Researcher: The target is bacterial dihydrofolate reductase, with this sequence: MIISFVVAVAQNGVIGSHNDLPFYIPEDLRHFKKLTEGRTVLMGRNTFNSILKRLGKPLPNRKNVVVTHDLNFHQEGVIVFHSLEEALKQLEKDTDELMIAGGAQIYKQLVDLGQVDRIYMTHVHKKVEGDIMFPELDLSKWKKFDEERHEEFTWTTYDRI

The starting minibinder is: MTDEEIAKERKEFLEIQEKGLKEIKAAGSEEEKERLKKELIEKLKNFMMLDLIGEDEVLKDAN

Modelled complex:
Amino acid sequence: MIISFVVAVAQNGVIGSHNDLPFYIPEDLRHFKKLTEGRTVLMGRNTFNSILKRLGKPLPNRKNVVVTHDLNFHQEGVIVFHSLEEALKQLEKDTDELMIAGGAQIYKQLVDLGQVDRIYMTHVHKKVEGDIMFPELDLSKWKKFDEERHEEFTWTTYDRI
Amino acid sequence: MTDEEIAKERKEFLEIQEKGLKEIKAAGSEEEKERLKKELIEKLKNFMMLDLIGEDEVLKDAN
């Protein structure tokens, strides 16, 4: 199973603010949809809550997976696991590529375990205020595979060496 | 954005979508349906919700 991050990161490392997106880039939201549509998307509870707040439903046309310690969490159309390790073990059985949509704790756990294979990173060309940070990444373990530069952001794909 | 602002944006999106879908379903020709589909998407182009769910999801109940 390939484990891939999908993340937009400001110049100062911010990825979120009070459980919401710290910036709005329409092309990047369409890019996120294109990368994840028809695939399994794994996220933490706070990221899922932000999606539910905006859409009133889970992400359409994707297998929505939420990892949470909340044993009482249930949502129609969502597969729930209570640990990341349990989720990875079960999803490995039938998943070719697992798309990780955050939040920061999920990213950090996978980085710490050395279990991320690819990163679809949007480098946002500005600093933003926010309290949610992307984890430190040892770039010596990553090779830039592809890059597409735009005025306000750059899409870069990293593969683990 | 506040929770109130997000809820207002979602409500506005859904109201525009509902009205557009009713017009498309009532159209008398495939040419008019296609014109109305394009018009609906144009009205929604600046909403974050369109970028997240896509045009196909917005239009899935139009026929």
């Amino acid at each position: 199973m390939i484990i891939s991050f999908v993340v937009a990161v400001a110049q100062n490392g911010v990825i979120g603010s009070h459980n919401d997106l710290p910036f709005y880039i329409p092309e990047d939201l369409r890019h996120f949809k294109k990368l994840t549509e028809g695939r399994t998307v794994l996220m933490g509870r706070n990221t899922f809550n932000s999606i539910l707040k905006r859409l009133g439903k889970p992400l359409p046309n994707r297998k929505n997976v939420v990892v949470t310690h909340d044993l009482n969490f249930h949502q129609e159309g969502v597969i729930v696991f209570h640990s990341l390790e349990e989720a990875l073990k079960q999803l490995e059985k039938d998943t070719d590529e697992l798309m990780i949509a955050g939040g920061a704790q999920i990213y950090k756990q996978l980085v710490d375990l050395g279990q991320v294979d690819r990163i679809y990173m949007t480098h946002v060309h500005k600093k933003v205020e926010g309290d949610i940070m992307f984890p430190e990444l040892d770039l010596s373990k990553w090779k830039k595979f592809d890059e597409e530069r735009h005025e306000e952001f750059t899409w870069t794909t990293y593969d683990r060496i | 954005m506040t929770d109130e602002e997000i809820a207002k944006e979602r409500k506005e999106f859904l109201e525009i979508q509902e009205k557009g879908l009713k017009e498309i379903k009532a159209a008398g020709s495939e040419e008019e349906k296609e014109r109305l589909k394009k018009e609906l998407i144009e009205k929604l182009k600046n909403f974050m919700m369109l970028d997240l769910i896509g045009e196909d999801e917005v239009l899935k109940d139009a026929n």

Every structure and outcome discussed here is a computed prediction, not a measurement.

The first design makes the replacement M1→H, in the loop at the binder's N-terminus. What happens?

Modeller: It is predicted to be harmless but no help. M1 only grazes target D20 and R54, while histidine makes a backbone hydrogen bond to D20. That bond apparently adds little, and the starting sequence remains the baseline.

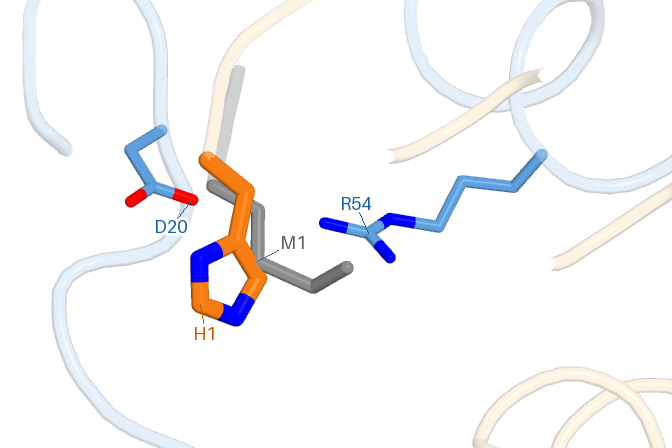
Binder M1→H beside target D20 and R54, with the old side chain gray, the new one orange and target residues blue. These views use one predicted model apiece and draw its polar contacts as dashes; only those that persist from model to model count as bonds in the text.

Researcher: What about R10→S, in the binder's first helix?

Modeller: That is predicted to impair binding severely. R10 hydrogen-bonds to the backbone of target K53 and lies against target L55. Serine bonds to the backbone of target R54 instead and loses the L55 contact, probably for lack of reach.

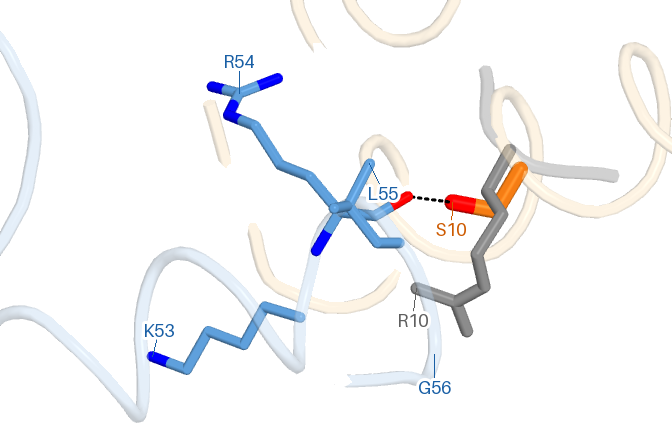
Binder R10→S with target K53, R54, L55 and G56.

Researcher: And the binder's L52→D, in helix 3?

Modeller: It is predicted to be very harmful. The leucine rests on target L29 and L55 and makes a backbone hydrogen bond to target R62. With aspartate, the binder cannot be placed reliably. Burying a charge against two leucines is a likely cause.

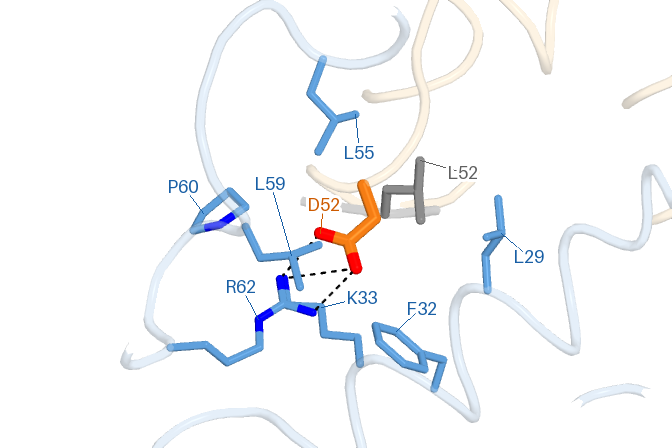
Binder L52→D among target residues including L29, L55 and R62.

Researcher: How does a design fare with D3→E and Q17→Y in helix 1, plus D51→A in helix 3?

Modeller: Predicted binding is greatly impaired. In the baseline, D3 forms a salt bridge with target K53, and Q17 has no consistent partner. D51 hydrogen-bonds to target Y24, sits against P26, L29 and R30, and pairs with the charge of R30. Alanine can make neither polar interaction, but the new arrangement is uncertain and no single replacement can be blamed.

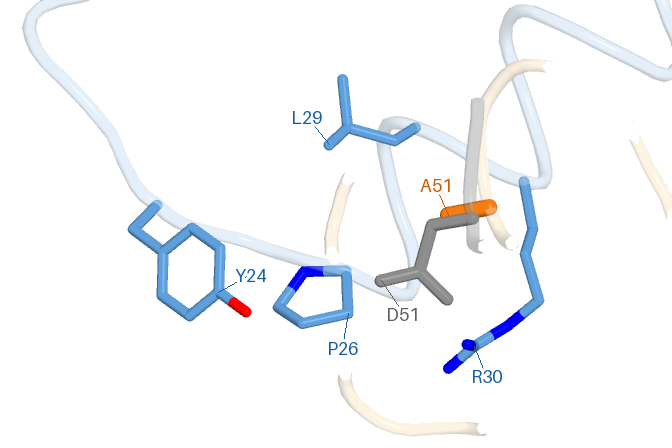
Binder D51→A with target Y24, P26, L29 and R30.

Researcher: What comes of M1→Q together with K8→A in helix 1 and E34→Q in helix 2?

Modeller: The combination is predicted to improve binding, and all three enter the baseline. Where methionine made glancing contact, Q1 has a backbone hydrogen bond to target D20 and a hydrogen bond to target R54. Binder positions 8 and 34 have no lasting target contact before or after. Since histidine gained the D20 bond without benefit, the R54 bond is a plausible contributor, though Q1's effect is not isolated.

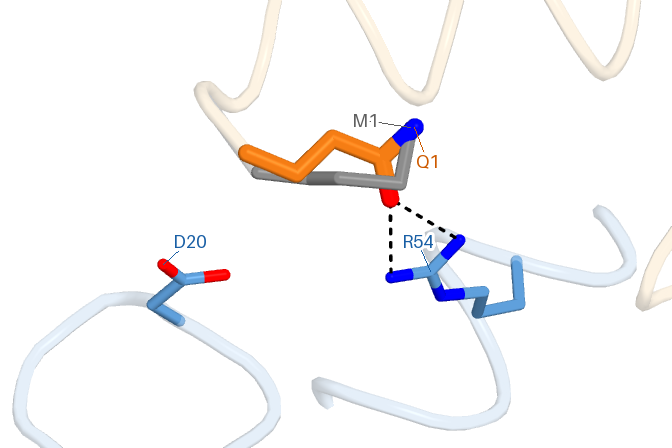
Binder M1→Q beside target D20 and R54.

Researcher: On that baseline, what does D51→G do?

Modeller: It is predicted to be highly harmful. Glycine loses the bond to target Y24 and the salt bridge to R30, and merely brushes that patch. It may also loosen helix 3. Binder N46 gains a backbone hydrogen bond to Y24, but binder M48 leaves target L21, and binder D56 comes near the like-charged target E37.

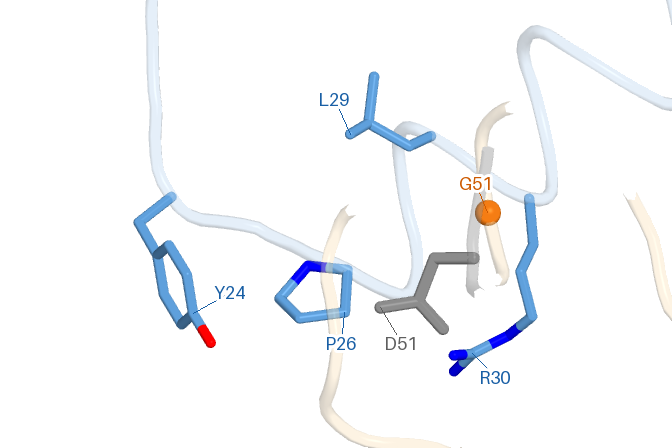
Binder D51→G with target Y24, P26, L29 and R30.

Researcher: And I6→Q, in helix 1?

Modeller: This is predicted to impair binding. Isoleucine leans on target K53 and R54, whose long side chains offer hydrocarbon surface below their charged tips. Glutamine keeps only R54, which may explain the loss.

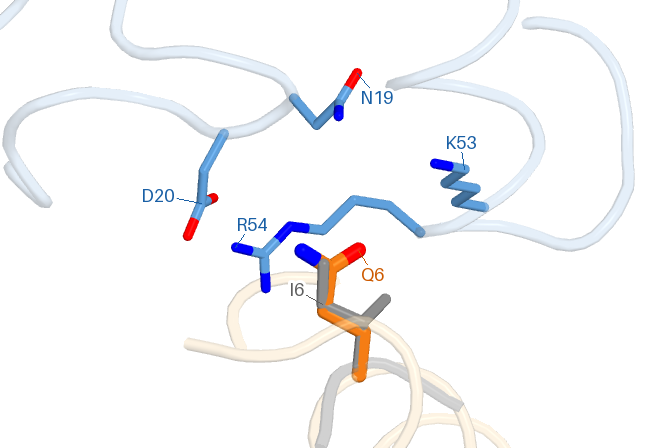
Binder I6→Q near target N19, D20, K53 and R54.

Researcher: What about D3→Y, a turn earlier?

Modeller: It is predicted to be harmful. Tyrosine still lies against target K53 but cannot form the salt bridge, suggesting that the charge matters. Binder M48 also loses its contact with target L21.

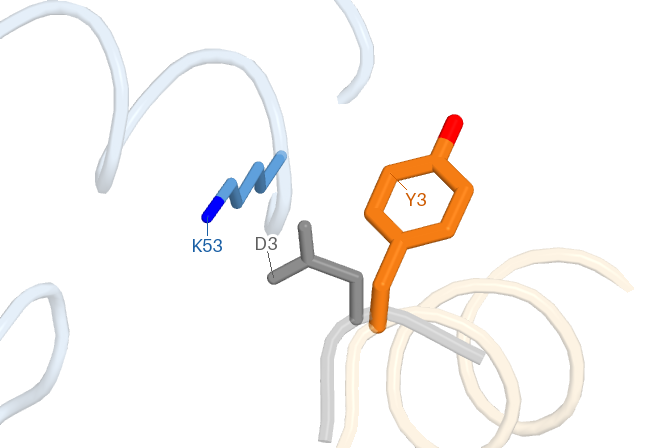
Binder D3→Y beside target K53.

Researcher: How does R10→A fare?

Modeller: A large loss of binding is predicted. Alanine only skims target K53 and R54, without arginine's hydrogen bond or its contact with target L55. Taken with serine, this suggests that short side chains cannot span the gap.

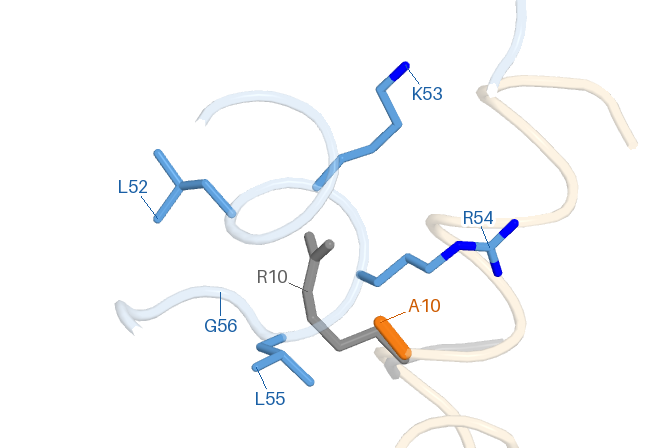
Binder R10→A with the target stretch from L52 to G56.

Researcher: What if D51→E is the only replacement?

Modeller: It is predicted to impair binding, though less than glycine. Glutamate retains the contacts with target P26, L29 and R30, salt bridge included, but loses the hydrogen bond to Y24. Its extra methylene probably puts the carboxylate out of position for that bond.

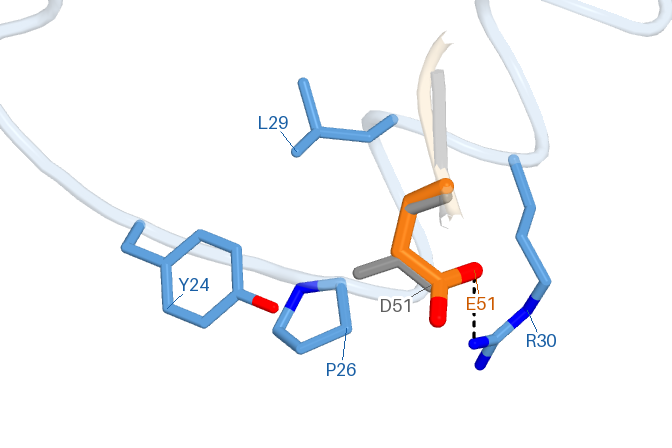
Binder D51→E with target Y24, P26, L29 and R30.

Researcher: And I6→L?

Modeller: Leucine is predicted to be harmful. Like glutamine, it keeps target R54 and loses K53, and a new contact between binder R10 and target G56 does not compensate. Isoleucine's shape seems to matter beyond its hydrophobicity.

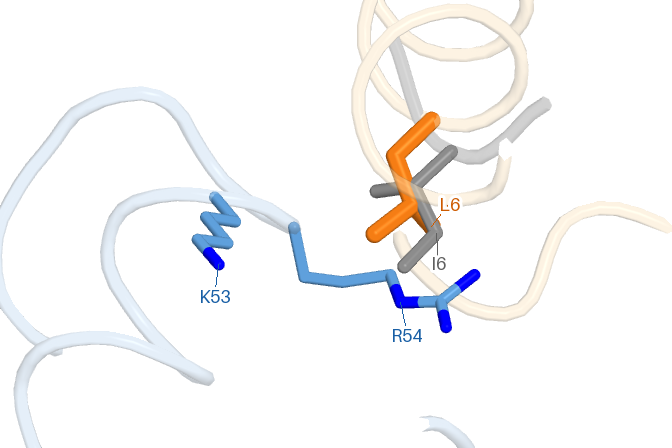
Binder I6→L beside target K53 and R54.

Researcher: What happens with M49→A and D51→F in helix 3, plus E57→L in helix 4?

Modeller: Together they are predicted to impair binding greatly. In the baseline, M49 touches target L55, while E57 forms a salt bridge with target K57 and rests on P60. The design removes two acids that pair with target charges and trims a hydrophobic side chain. No dependable placement emerges, so the new contacts and each replacement's share are unknown.

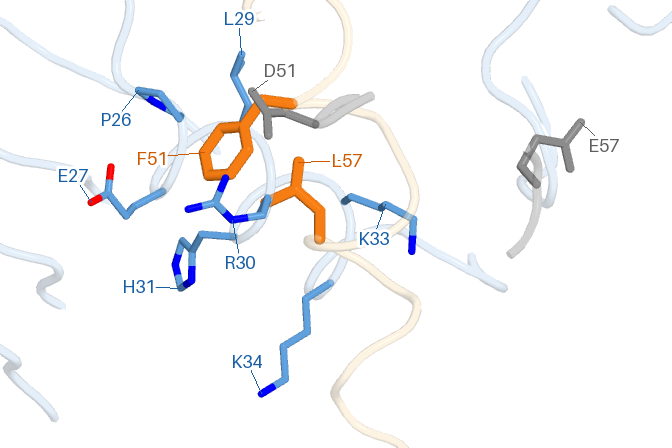
Binder D51→F and E57→L, overlaid on the baseline's pose, with target residues including P26, L29, R30 and K33.

Researcher: And I6→A, L52→V and E57→Q in one binder?

Modeller: That design is predicted to be much weaker, with its position on the target unresolved. Smaller side chains at 6 and 52 could cover less of target K53, R54, L29 and L55, and glutamine cannot form the salt bridge to target K57. Any of these might contribute.

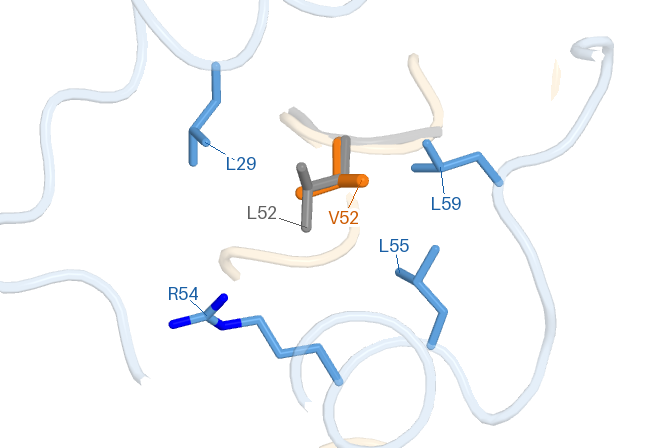
Binder L52→V with target L29, R54, L55 and L59.

Researcher: What about I6→L and R10→W, with M48→L in helix 3?

Modeller: The set is predicted to be very harmful. M48 normally nestles among target L21, Y24, L29 and R54, but this design's contacts cannot be trusted. I6→L alone costs less, so the other replacements probably add damage, perhaps through losing arginine's hydrogen bond or methionine's flexible fit.

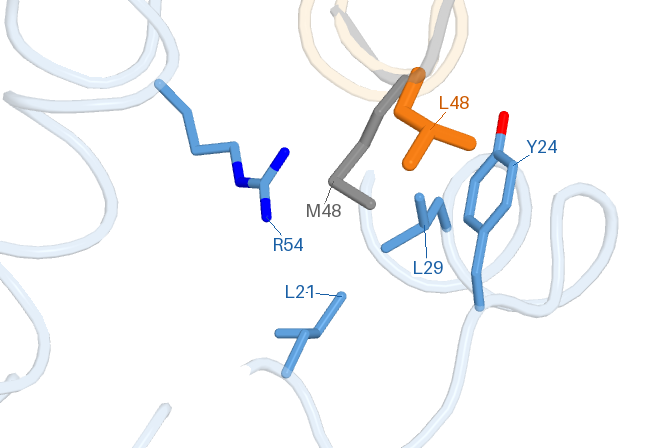
Binder M48→L, overlaid on the baseline's pose, with target L21, Y24, L29 and R54.

Researcher: How does F47→Y, in the loop before helix 3, fare with M49→Q and D51→V?

Modeller: They are predicted to impair binding sharply. Either ring at 47 hardly meets target Y24. Q49 keeps the contact with target L55 and adds a hydrogen bond to the backbone of R54. V51 stays against target P26, L29 and R30 but loses both polar interactions. That makes valine the main suspect, although it is not isolated here.

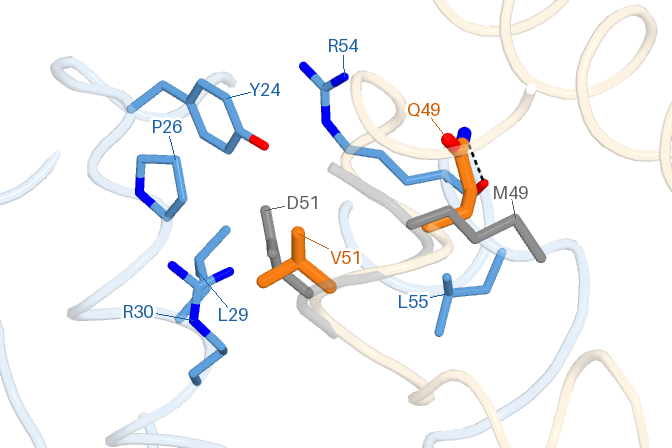
Binder D51→V and M49→Q with target Y24, P26, L29, R30, R54 and L55.

Researcher: What does the binder's L52→M do?

Modeller: It is predicted to be helpful and joins the baseline. Methionine keeps target L29 and L55 and also reaches R54, although the backbone hydrogen bond to target R62 disappears. A longer, flexible, nonpolar side chain seems to fit this surface more fully.

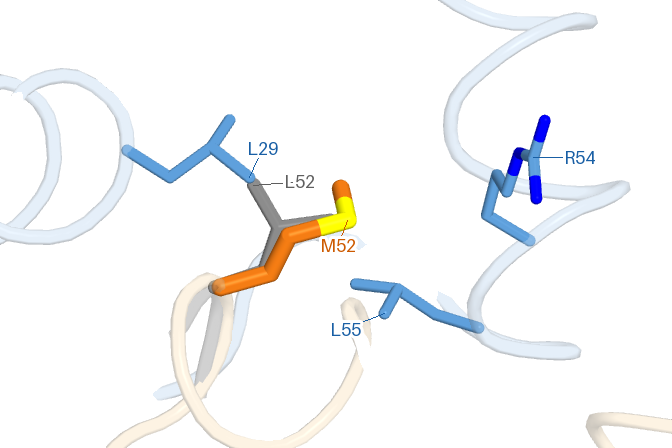
Binder L52→M with target L29, R54 and L55.

Researcher: With M52 in place, what is the effect of D51→E?

Modeller: It is again predicted to impair binding. The packing and the salt bridge to target R30 survive, while the bond to target Y24 is lost, supporting the idea that aspartate's length matters.

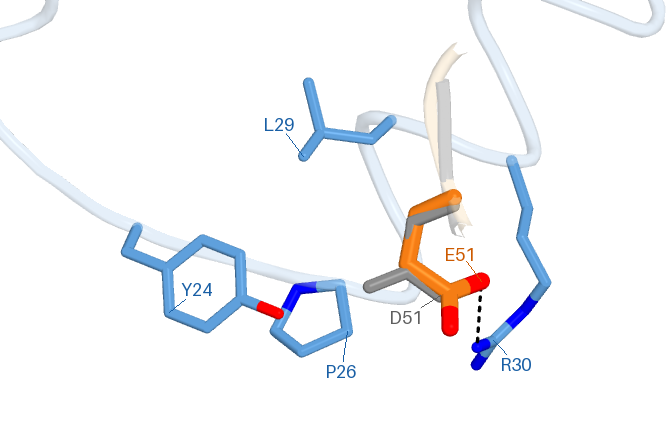
D51→E in the M52 binder, with target Y24, P26, L29 and R30.

Researcher: And I53→Q, in helix 3?

Modeller: That is predicted to be severely harmful. Isoleucine covers target L55 and P60, whereas the glutamine design finds no convincing placement. A polar amide probably suits that nonpolar patch poorly.

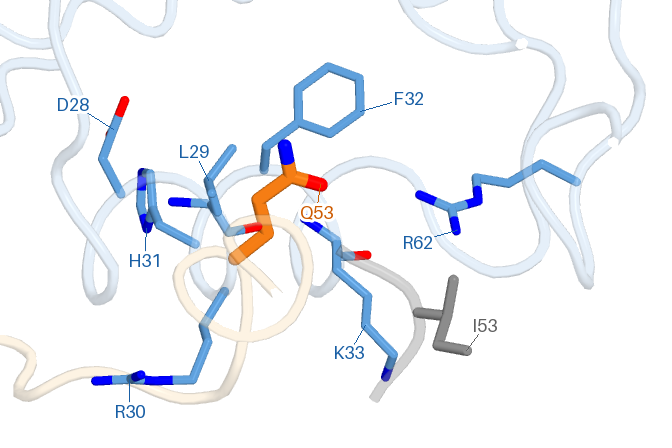
Binder I53→Q, overlaid on the baseline's pose, with target residues including L29, F32, K33 and R62.

Researcher: Which design is best overall?

Modeller: The one carrying M1→Q, K8→A, E34→Q and L52→M: QTDEEIAAERKEFLEIQEKGLKEIKAAGSEEEKQRLKKELIEKLKNFMMLDMIGEDEVLKDAN

It is predicted to bind far better than the start, with a confidently modelled interface. That interface also shows a salt bridge from binder E9 to target R54 and a hydrogen bond from binder E57 to target N61.

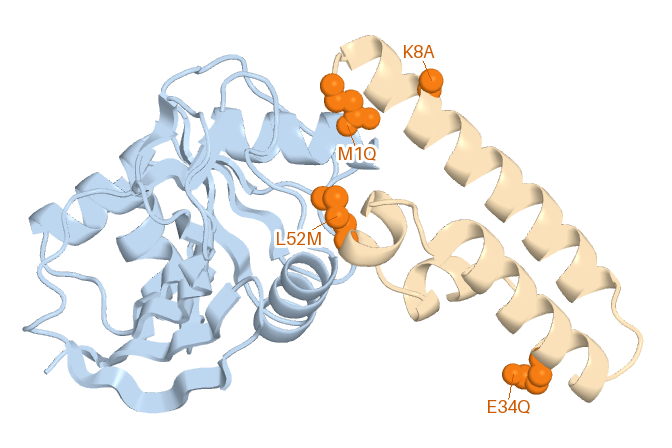
The final complex, with the target pale blue, the binder pale orange and side chains that differ from the start as orange spheres.

Researcher: So what does this target want from a binder?

Modeller: The predictions favor nonpolar side chains over target L29, L55 and P60, with well-placed polar partners around them. In binder helix 3, that means methionine at 52, isoleucine at 53 and aspartate at 51, the only residue tried there that is seen to bond with both target Y24 and R30. Binder M48, M49 and E57 also make contacts, but their importance is less certain because they change only in combinations.

Along target K53 to L55, the predictions favor an acid at binder position 3, isoleucine at 6 and arginine at 10, with glutamine at 1 possibly helping. They argue against shortening position 10, putting aspartate at 52 or glutamine at 53, and assuming that conservative replacements such as D51→E or I6→L come at no cost.